Design review of a minibinder against protoporphyrinogen oxidase

The target was a Bacillales sequence listed as protoporphyrinogen oxidase, possibly a single domain of it. The site was a face of strands bordered by loops and helices, and the binder had 64 residues in three helices. All structures and binding outcomes here were computed, not measured.

Target sequence: MTITVKTLERCNKETEETLAVETPEFLQQKLAYLKEHQEEFLYAASDDFANLKMDAVVLEFDETFKVYTALFGLRLQKKVSAQLKAYLRDNLKGMLGSSSAMFAGDEGIWEINVALDAMKGFSGEETIQQAYELLLGFVTGMLGEIEGQ

Starting binder: SERELAKMVGKVVTTLEQKGLIPEFDEDELEFYEKLAEKVMRKIDERGLKSKEDFLDIIKEALQ

The predicted pose of the binder on its target:
């Protein structure tokens, strides 16, 4: 699956200000860009995310846990908590900081954080495009298990 | 920041629960983790933070 982005923005972590609006060509940049620029995060909007009930996705290098992290909202009901957390437990390597899932009751959405490093198939040599494709595959599997029940 | 601390605390709590280092924890609400992070930050402000183990102890104490 090849991702198509509507927007791709480099942002400052502390201020959340946009530093640059990047073209889709930036998807060919190595994911390691984020490790080399730890003061930044990457914000992306895509219909490919929306089709999986996801909001926009933030990619960043987590300085505390030393992993590449995807942060996004997921539009599922609170009642799927047990299934959601079981998927995260069963499909991510058991490492410190591999995931969290917290329900934002005022917005009716799950706030999901996942370490790409904990996903099957992660090498550390991915492009940004390949990192998004890995994430899309992960969430596709999640929805298949939750909704296939 | 407080947002960053809440994310970090949530990831640590998740890991501790999965490894059996704290009792099974049945809390999903973001607001709970935001309040927990506030407690953790206050404890750090009061007594300092000397190690990673000290941070885990502070989180465990705040969960009580």
């Amino acid at each position: 699956m090849t991702i198509t982005v509507k927007t791709l923005e480099r942002c400052n972590k502390e201020t959340e200000e946009t530093l640059a609006v990047e073209t889709p060509e930036f998807l060919q940049q190595k994911l390691a860009y984020l490790k080399e620029h730890q003061e930044e995060f990457l914000y992306a909007a895509s219909d490919d995310f929306a089709n999986l009930k996801m909001d926009a996705v933030v990619l960043e290098f987590d300085e505390t846990f030393k992993v590449y992290t995807a942060l996004f909202g997921l539009r599922l009901q609170k009642k799927v908590s047990a299934q959601l957390k079981a998927y995260l437990r069963d499909n991510l390597k058991g490492m410190l900081g591999s995931s969290s899932a917290m329900f934002a009751g005022d917005e009716g959405i799950w706030e999901i954080n996942v370490a790409l490093d904990a996903m099957k198939g992660f090498s550390g040599e991915e492009t940004i495009q390949q990192a998004y494709e890995l994430l899309l595959g992960f969430v596709t599997g999640m929805l298949g298990e939750i909704e296939g029940q | 920041s407080e947002r960053e601390l809440a994310k970090m605390v949530g990831k640590v709590v998740t890991t501790l629960e999965q490894k059996g280092l704290i009792p099974e924890f049945d809390e999903d609400e973001l607001e709970f983790y935001e309040k927990l992070a506030e407690k953790v930050m206050r404890k750090i402000d009061e007594r300092g933070l000397k190690s990673k183990e000290d941070f885990l102890d502070i989180i465990k104490e705040a969960l009580q």

Each trial made replacements in the baseline, the best binder so far, and was compared with it.

Trial 1 made M8L/E27Q/L30A. In the binder's first helix, Met8 touched target Thr64 and Phe65. The backbone of loop residue Glu27 bonded to target Lys85, and second-helix Leu30 lay against target Met102 and Ala104. Predicted binding was unchanged. Ala30 lost that packing but kept a backbone hydrogen bond with target Phe103, suggesting that a large side chain was dispensable there.

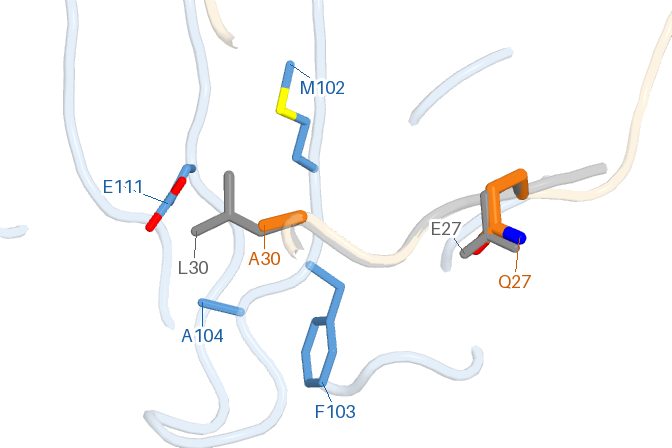
L30A and E27Q with target Met102, Phe103, Ala104 and Glu111; close-ups show old side chains gray, new ones orange and target residues blue. These views use one predicted model apiece and draw its polar contacts as dashes; the text goes by what most predictions agree on, which may be fewer bonds.

Trial 2 made R3Q/T15S/L30M. Binder Arg3 had no lasting contact, while Thr15 touched target Leu96 and bonded to the Gly97 backbone. Binding was predicted to hold steady. Ser15 retained both contacts, probably because it also has a hydroxyl, and Met30 traded target Ala104 for Glu111.

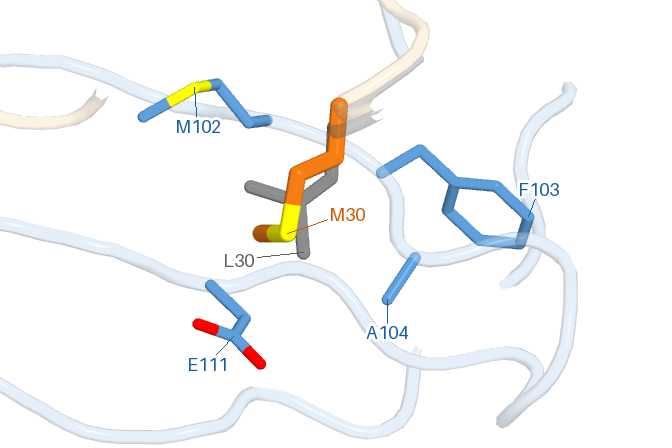
L30M with target Met102, Phe103, Ala104 and Glu111.

In trial 3, K7L/E29L replaced a lysine resting on target Leu71 and a loop glutamate paired with target Lys78. The prediction stayed level. Leu7 moved to target Met102, Leu29 lay against Lys78, and binder Asp28 took over the salt bridge, perhaps compensating.

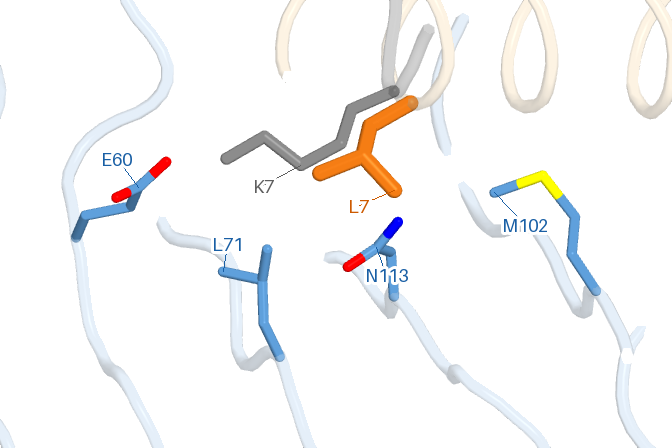
K7L with target Glu60, Leu71, Met102 and Asn113.

Trial 4, T14S/E29D, shortened a threonine that grazed target Ser99 and Ser100, and the glutamate paired with Lys78. Predicted binding was much the same. Both new residues preserved the old chemistry and contacts, so the starting design remained the baseline.

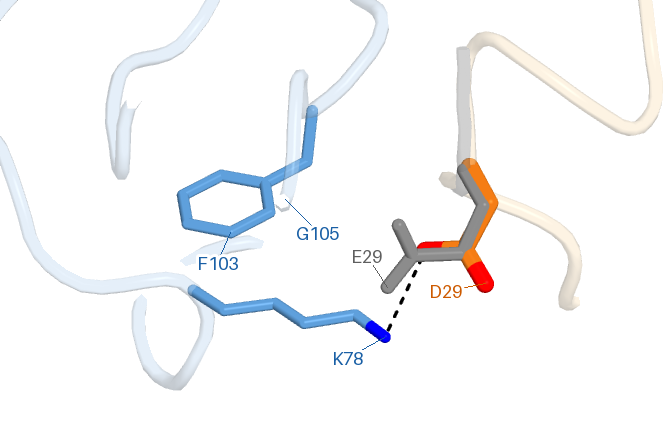
E29D with target Lys78, Phe103 and Gly105.

Trial 5 made K7S/K11R/E29D. Besides the contacts of binder Lys7 and Glu29 described above, Lys11 formed a salt bridge with target Asp62, bonded to Thr69 and touched Phe65, Gly97 and Asn113. The set was predicted to boost binding greatly and became the baseline. Arg11 kept those partners, added packing on Thr69 and Ser100, and bonded to the Gly97 backbone. Its broad guanidinium group can serve several hydrogen-bond acceptors at once, a plausible explanation, although the smaller Ser7, now clear of target Leu71, may also have helped.

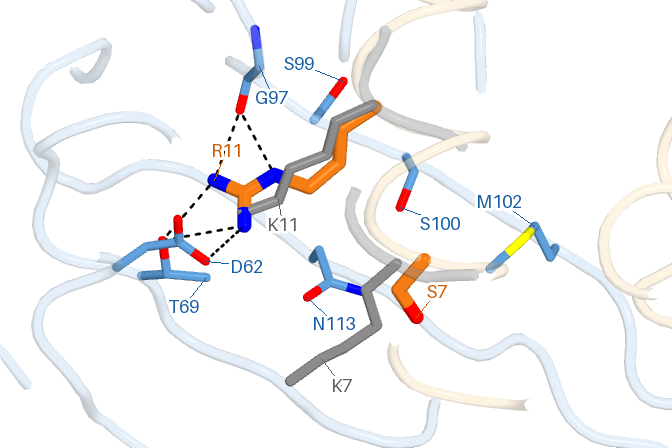
K11R and K7S with target Asp62, Thr69, Gly97, Ser100 and Asn113.

Trial 6 made L30V/K43I/K52L. Binder Leu30 touched target Met102 and Ala104, while neither lysine had a stable target contact. This was predicted to boost binding, and all three were carried forward. Val30 added packing on target Phe103, so its compact, branched shape may have suited the strand. Ile43 and Leu52 made no steady contact, but indirect contributions could not be excluded.

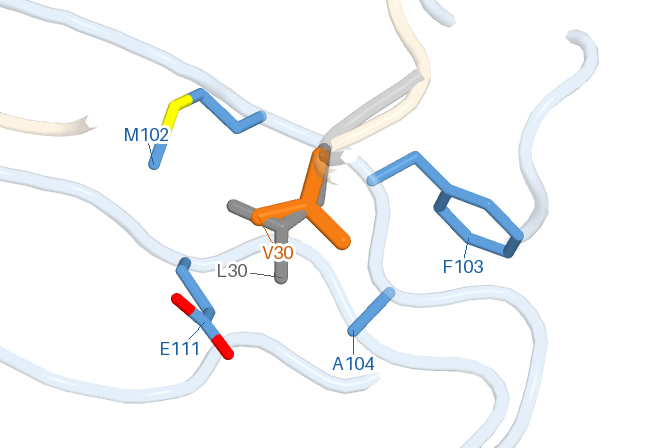
L30V with target Met102, Phe103, Ala104 and Glu111.

Trial 7 made A6Y/R11I/D28Q. Binder Ala6 grazed target Met102, and Arg11 held its network around Asp62. Asp28 paired with target Lys85, bonded to Ser81, touched Trp110 and shared a backbone bond with Phe103. The replacements were predicted to diminish binding. The binder shifted, Ile11 kept only Phe65 and Gly97, and Gln28 lost its contacts. A new bond from Tyr6 to target Glu111 apparently could not offset two disrupted polar sites.

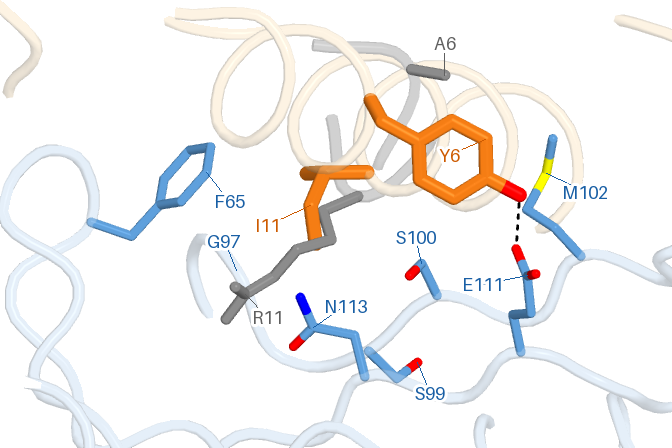
R11I and A6Y with target Phe65, Gly97, Met102 and Glu111.

Trial 8, D28N/Y33H, changed the aspartate paired with target Lys85 and a second-helix tyrosine lying on target Met102. It was predicted to diminish binding sharply. Asn28 kept its hydrogen bonds but lost the salt bridge, and His33 still touched Met102. The missing charge was a likely cause, though the smaller, more polar ring may have shared responsibility.

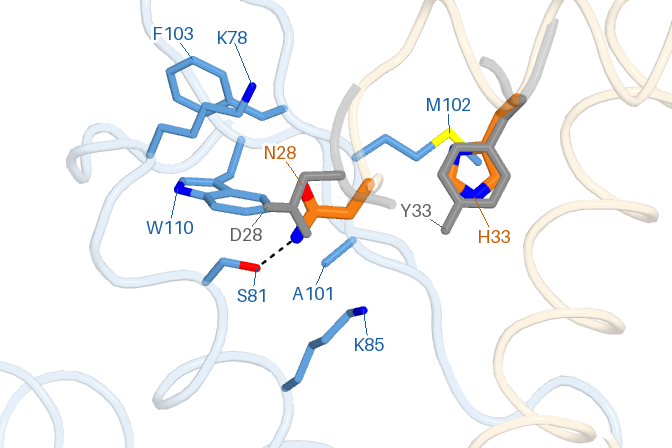
D28N and Y33H with target Ser81, Lys85, Met102 and Trp110.

Trial 9 made R3W/M8L/R11K. Binder Arg3 now paired with target Glu111, Met8 touched Thr64 and Phe65, and Arg11 bridged to Asp62. Predicted binding diminished greatly. Trp3 reached a different patch around target Phe41 and Val58, Leu8 lost Thr64, and Lys11 lost Asp62 and Thr69. The new aromatic packing seemed a poor exchange for the salt bridges.

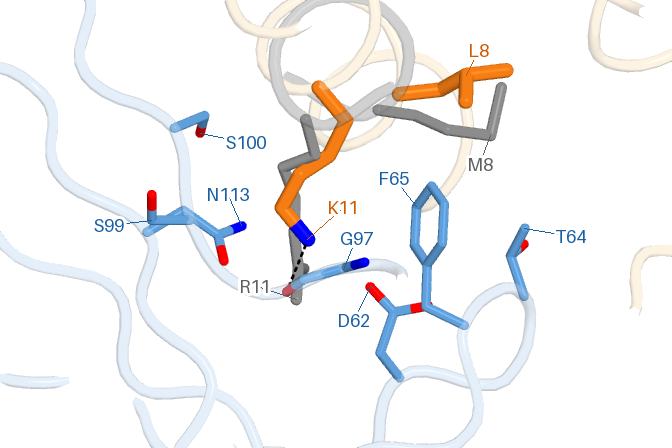
R11K and M8L with target Asp62, Thr64, Phe65 and Gly97.

Trial 10, M8L/R11K/Y33F, revisited binder Met8 and Arg11, both beside target Phe65, along with the tyrosine on Met102. The combination was predicted to diminish binding. Lys11 kept the Asp62 salt bridge and bonded to Asn113, but lost the bonds to Thr69 and Gly97. Leu8 again lost Thr64, while Phe33 stayed on Met102. This suggested that charge alone was insufficient at position 11.

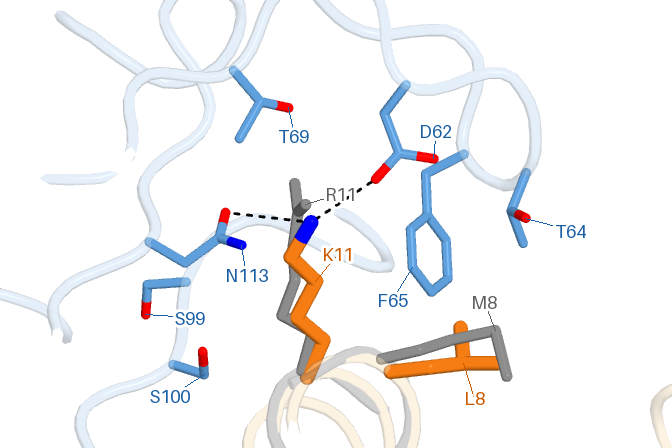
R11K and M8L with target Asp62, Thr64, Phe65 and Thr69.

In trial 11, R3L/A6L replaced the arginine paired with target Glu111 and the alanine grazing Met102. No real change in binding was predicted. Leu3 made no lasting contact, while Leu6 settled on Met102. Either the salt bridge mattered little or the added packing balanced its loss.

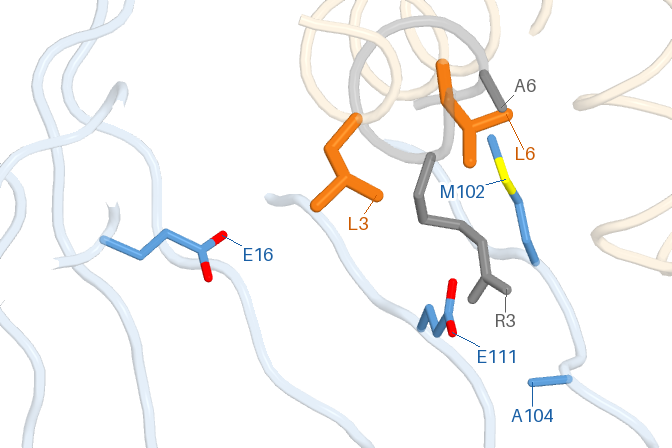
R3L and A6L with target Glu16, Met102, Ala104 and Glu111.

Trial 12 made R3M/R11K/D28S at residues paired with target Glu111, Asp62 and Lys85, respectively. Together they were predicted to diminish binding. Met3 lost Glu111, Lys11 kept its salt bridge without the other hydrogen bonds, and Ser28 lost Ser81 and Lys85. The thinner polar network probably accounted for the decline.

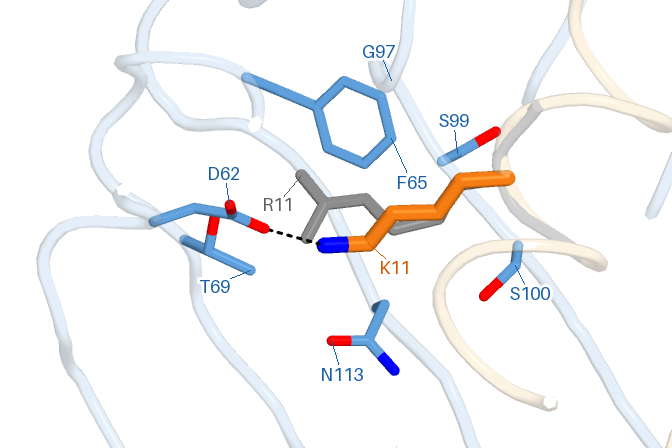
R11K with target Asp62, Thr69, Gly97 and Asn113.

Trial 13 made G10A/I59V. Binder Gly10 only brushed target Ser99 and Ser100, and third-helix Ile59 had no steady contact. The pair was predicted to boost binding and became the baseline. Ala10 reached target Met102, binder Thr14 bonded to the target's Ser99 backbone, and binder Leu56 met target Leu96. Alanine may have filled a small gap and steadied the helix, though Val59, still without contacts, could have contributed.

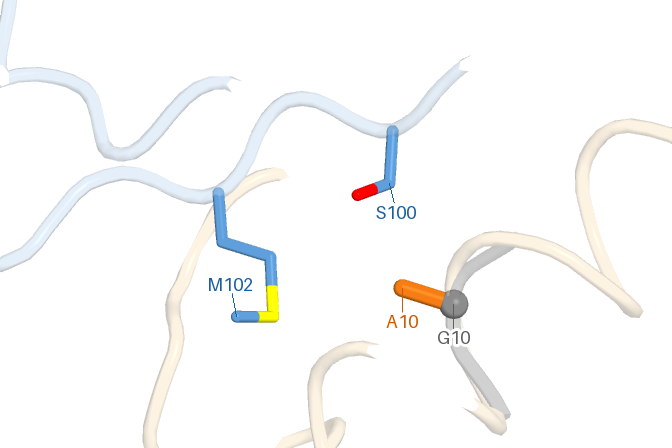
G10A with target Ser100 and Met102.

Trial 14, E27D/D28E/L56V, altered the two loop residues engaging target Lys85 and the leucine on Leu96. Binding was predicted to stay about level. Asp27 lost its backbone bond, and Val56 stayed on Leu96. Glu28 lost the salt bridge but kept the Phe103 bond and touched target Lys78, Ser81 and Trp110. Negative charge near the lysines may have sufficed without a specific pairing.

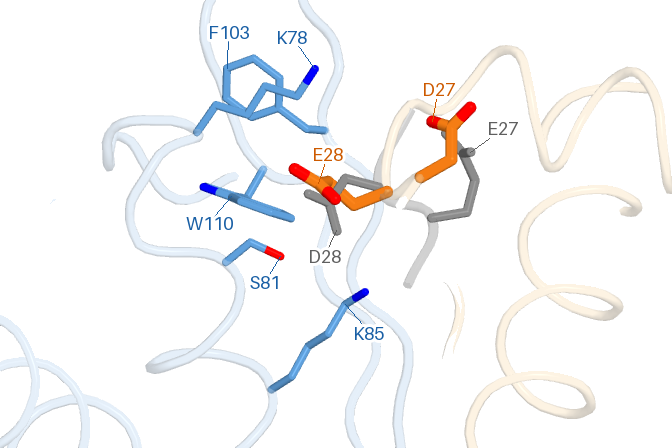
D28E and E27D with target Lys78, Ser81, Lys85 and Trp110.

Trial 15 made R11I/D28V/E31D. Binder Arg11 and Asp28 paired with target Asp62 and Lys85, while Glu31 grazed Phe103. The prediction was for diminished binding. Ile11 and Val28 retained some packing, and Asp31 had no stable contact. These nonpolar side chains could supply neither salt bridges nor hydrogen bonds, which probably explained the loss.

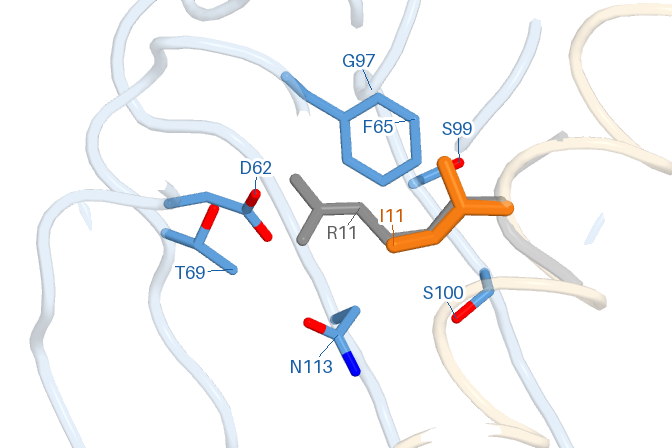
R11I with target Asp62, Phe65, Thr69 and Gly97.

Trial 16 made S7K/R11K/V30Q. Binder Ser7 brushed target Ser100, Met102 and Asn113, Arg11 held its network, and Val30 covered target Met102 through Ala104. The set was predicted to diminish binding substantially. Lys7 returned to target Leu71, Lys11 lost Thr69, and Gln30 lost its Phe103 packing. Binder Arg3 also parted from target Glu111. Undoing both first-helix replacements from trial 5 was a likely cause, although Gln30 may have added to it.

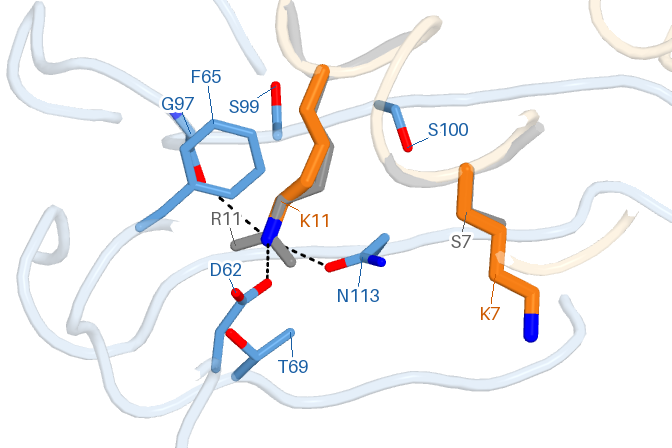
R11K and S7K with target Asp62, Thr69, Ser100 and Asn113.

The best design came from trial 13 and carried K7S/G10A/K11R/E29D/L30V/K43I/K52L/I59V. It had a confidently modelled interface and was predicted to bind far better than the start.

Final binder: SERELASMVARVVTTLEQKGLIPEFDEDDVEFYEKLAEKVMRIIDERGLKSLEDFLDIVKEALQ

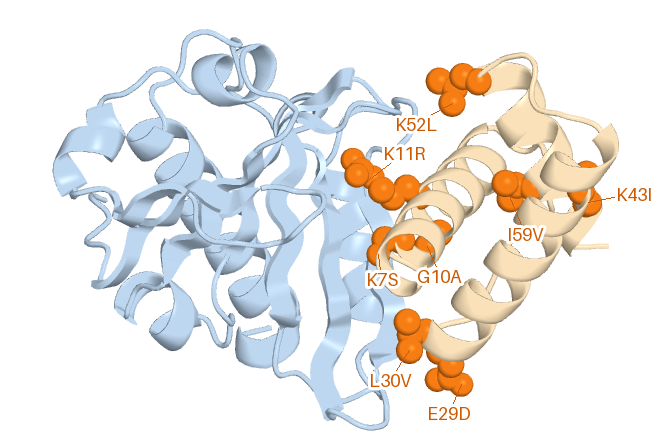
The final complex, with the target pale blue, the binder pale orange and side chains differing from the start as orange spheres.

The predictions favored two polar anchors on the binder: arginine at 11, reaching target Asp62, Thr69 and the Gly97 backbone, and an acidic residue at 28, near target Ser81 and Lys85. Around them, they favored small residues at binder positions 7 and 10, a hydroxyl at 15 for target Gly97, and nonpolar packing on target Phe65, Leu96 and Met102. Valine at 30 combined such packing with a backbone bond to target Phe103, while positions 3 and 29 appeared more tolerant. The replacements to avoid were lysine or isoleucine in place of Arg11 and uncharged residues at 28. Every trial making one lowered predicted binding, although none tested it alone.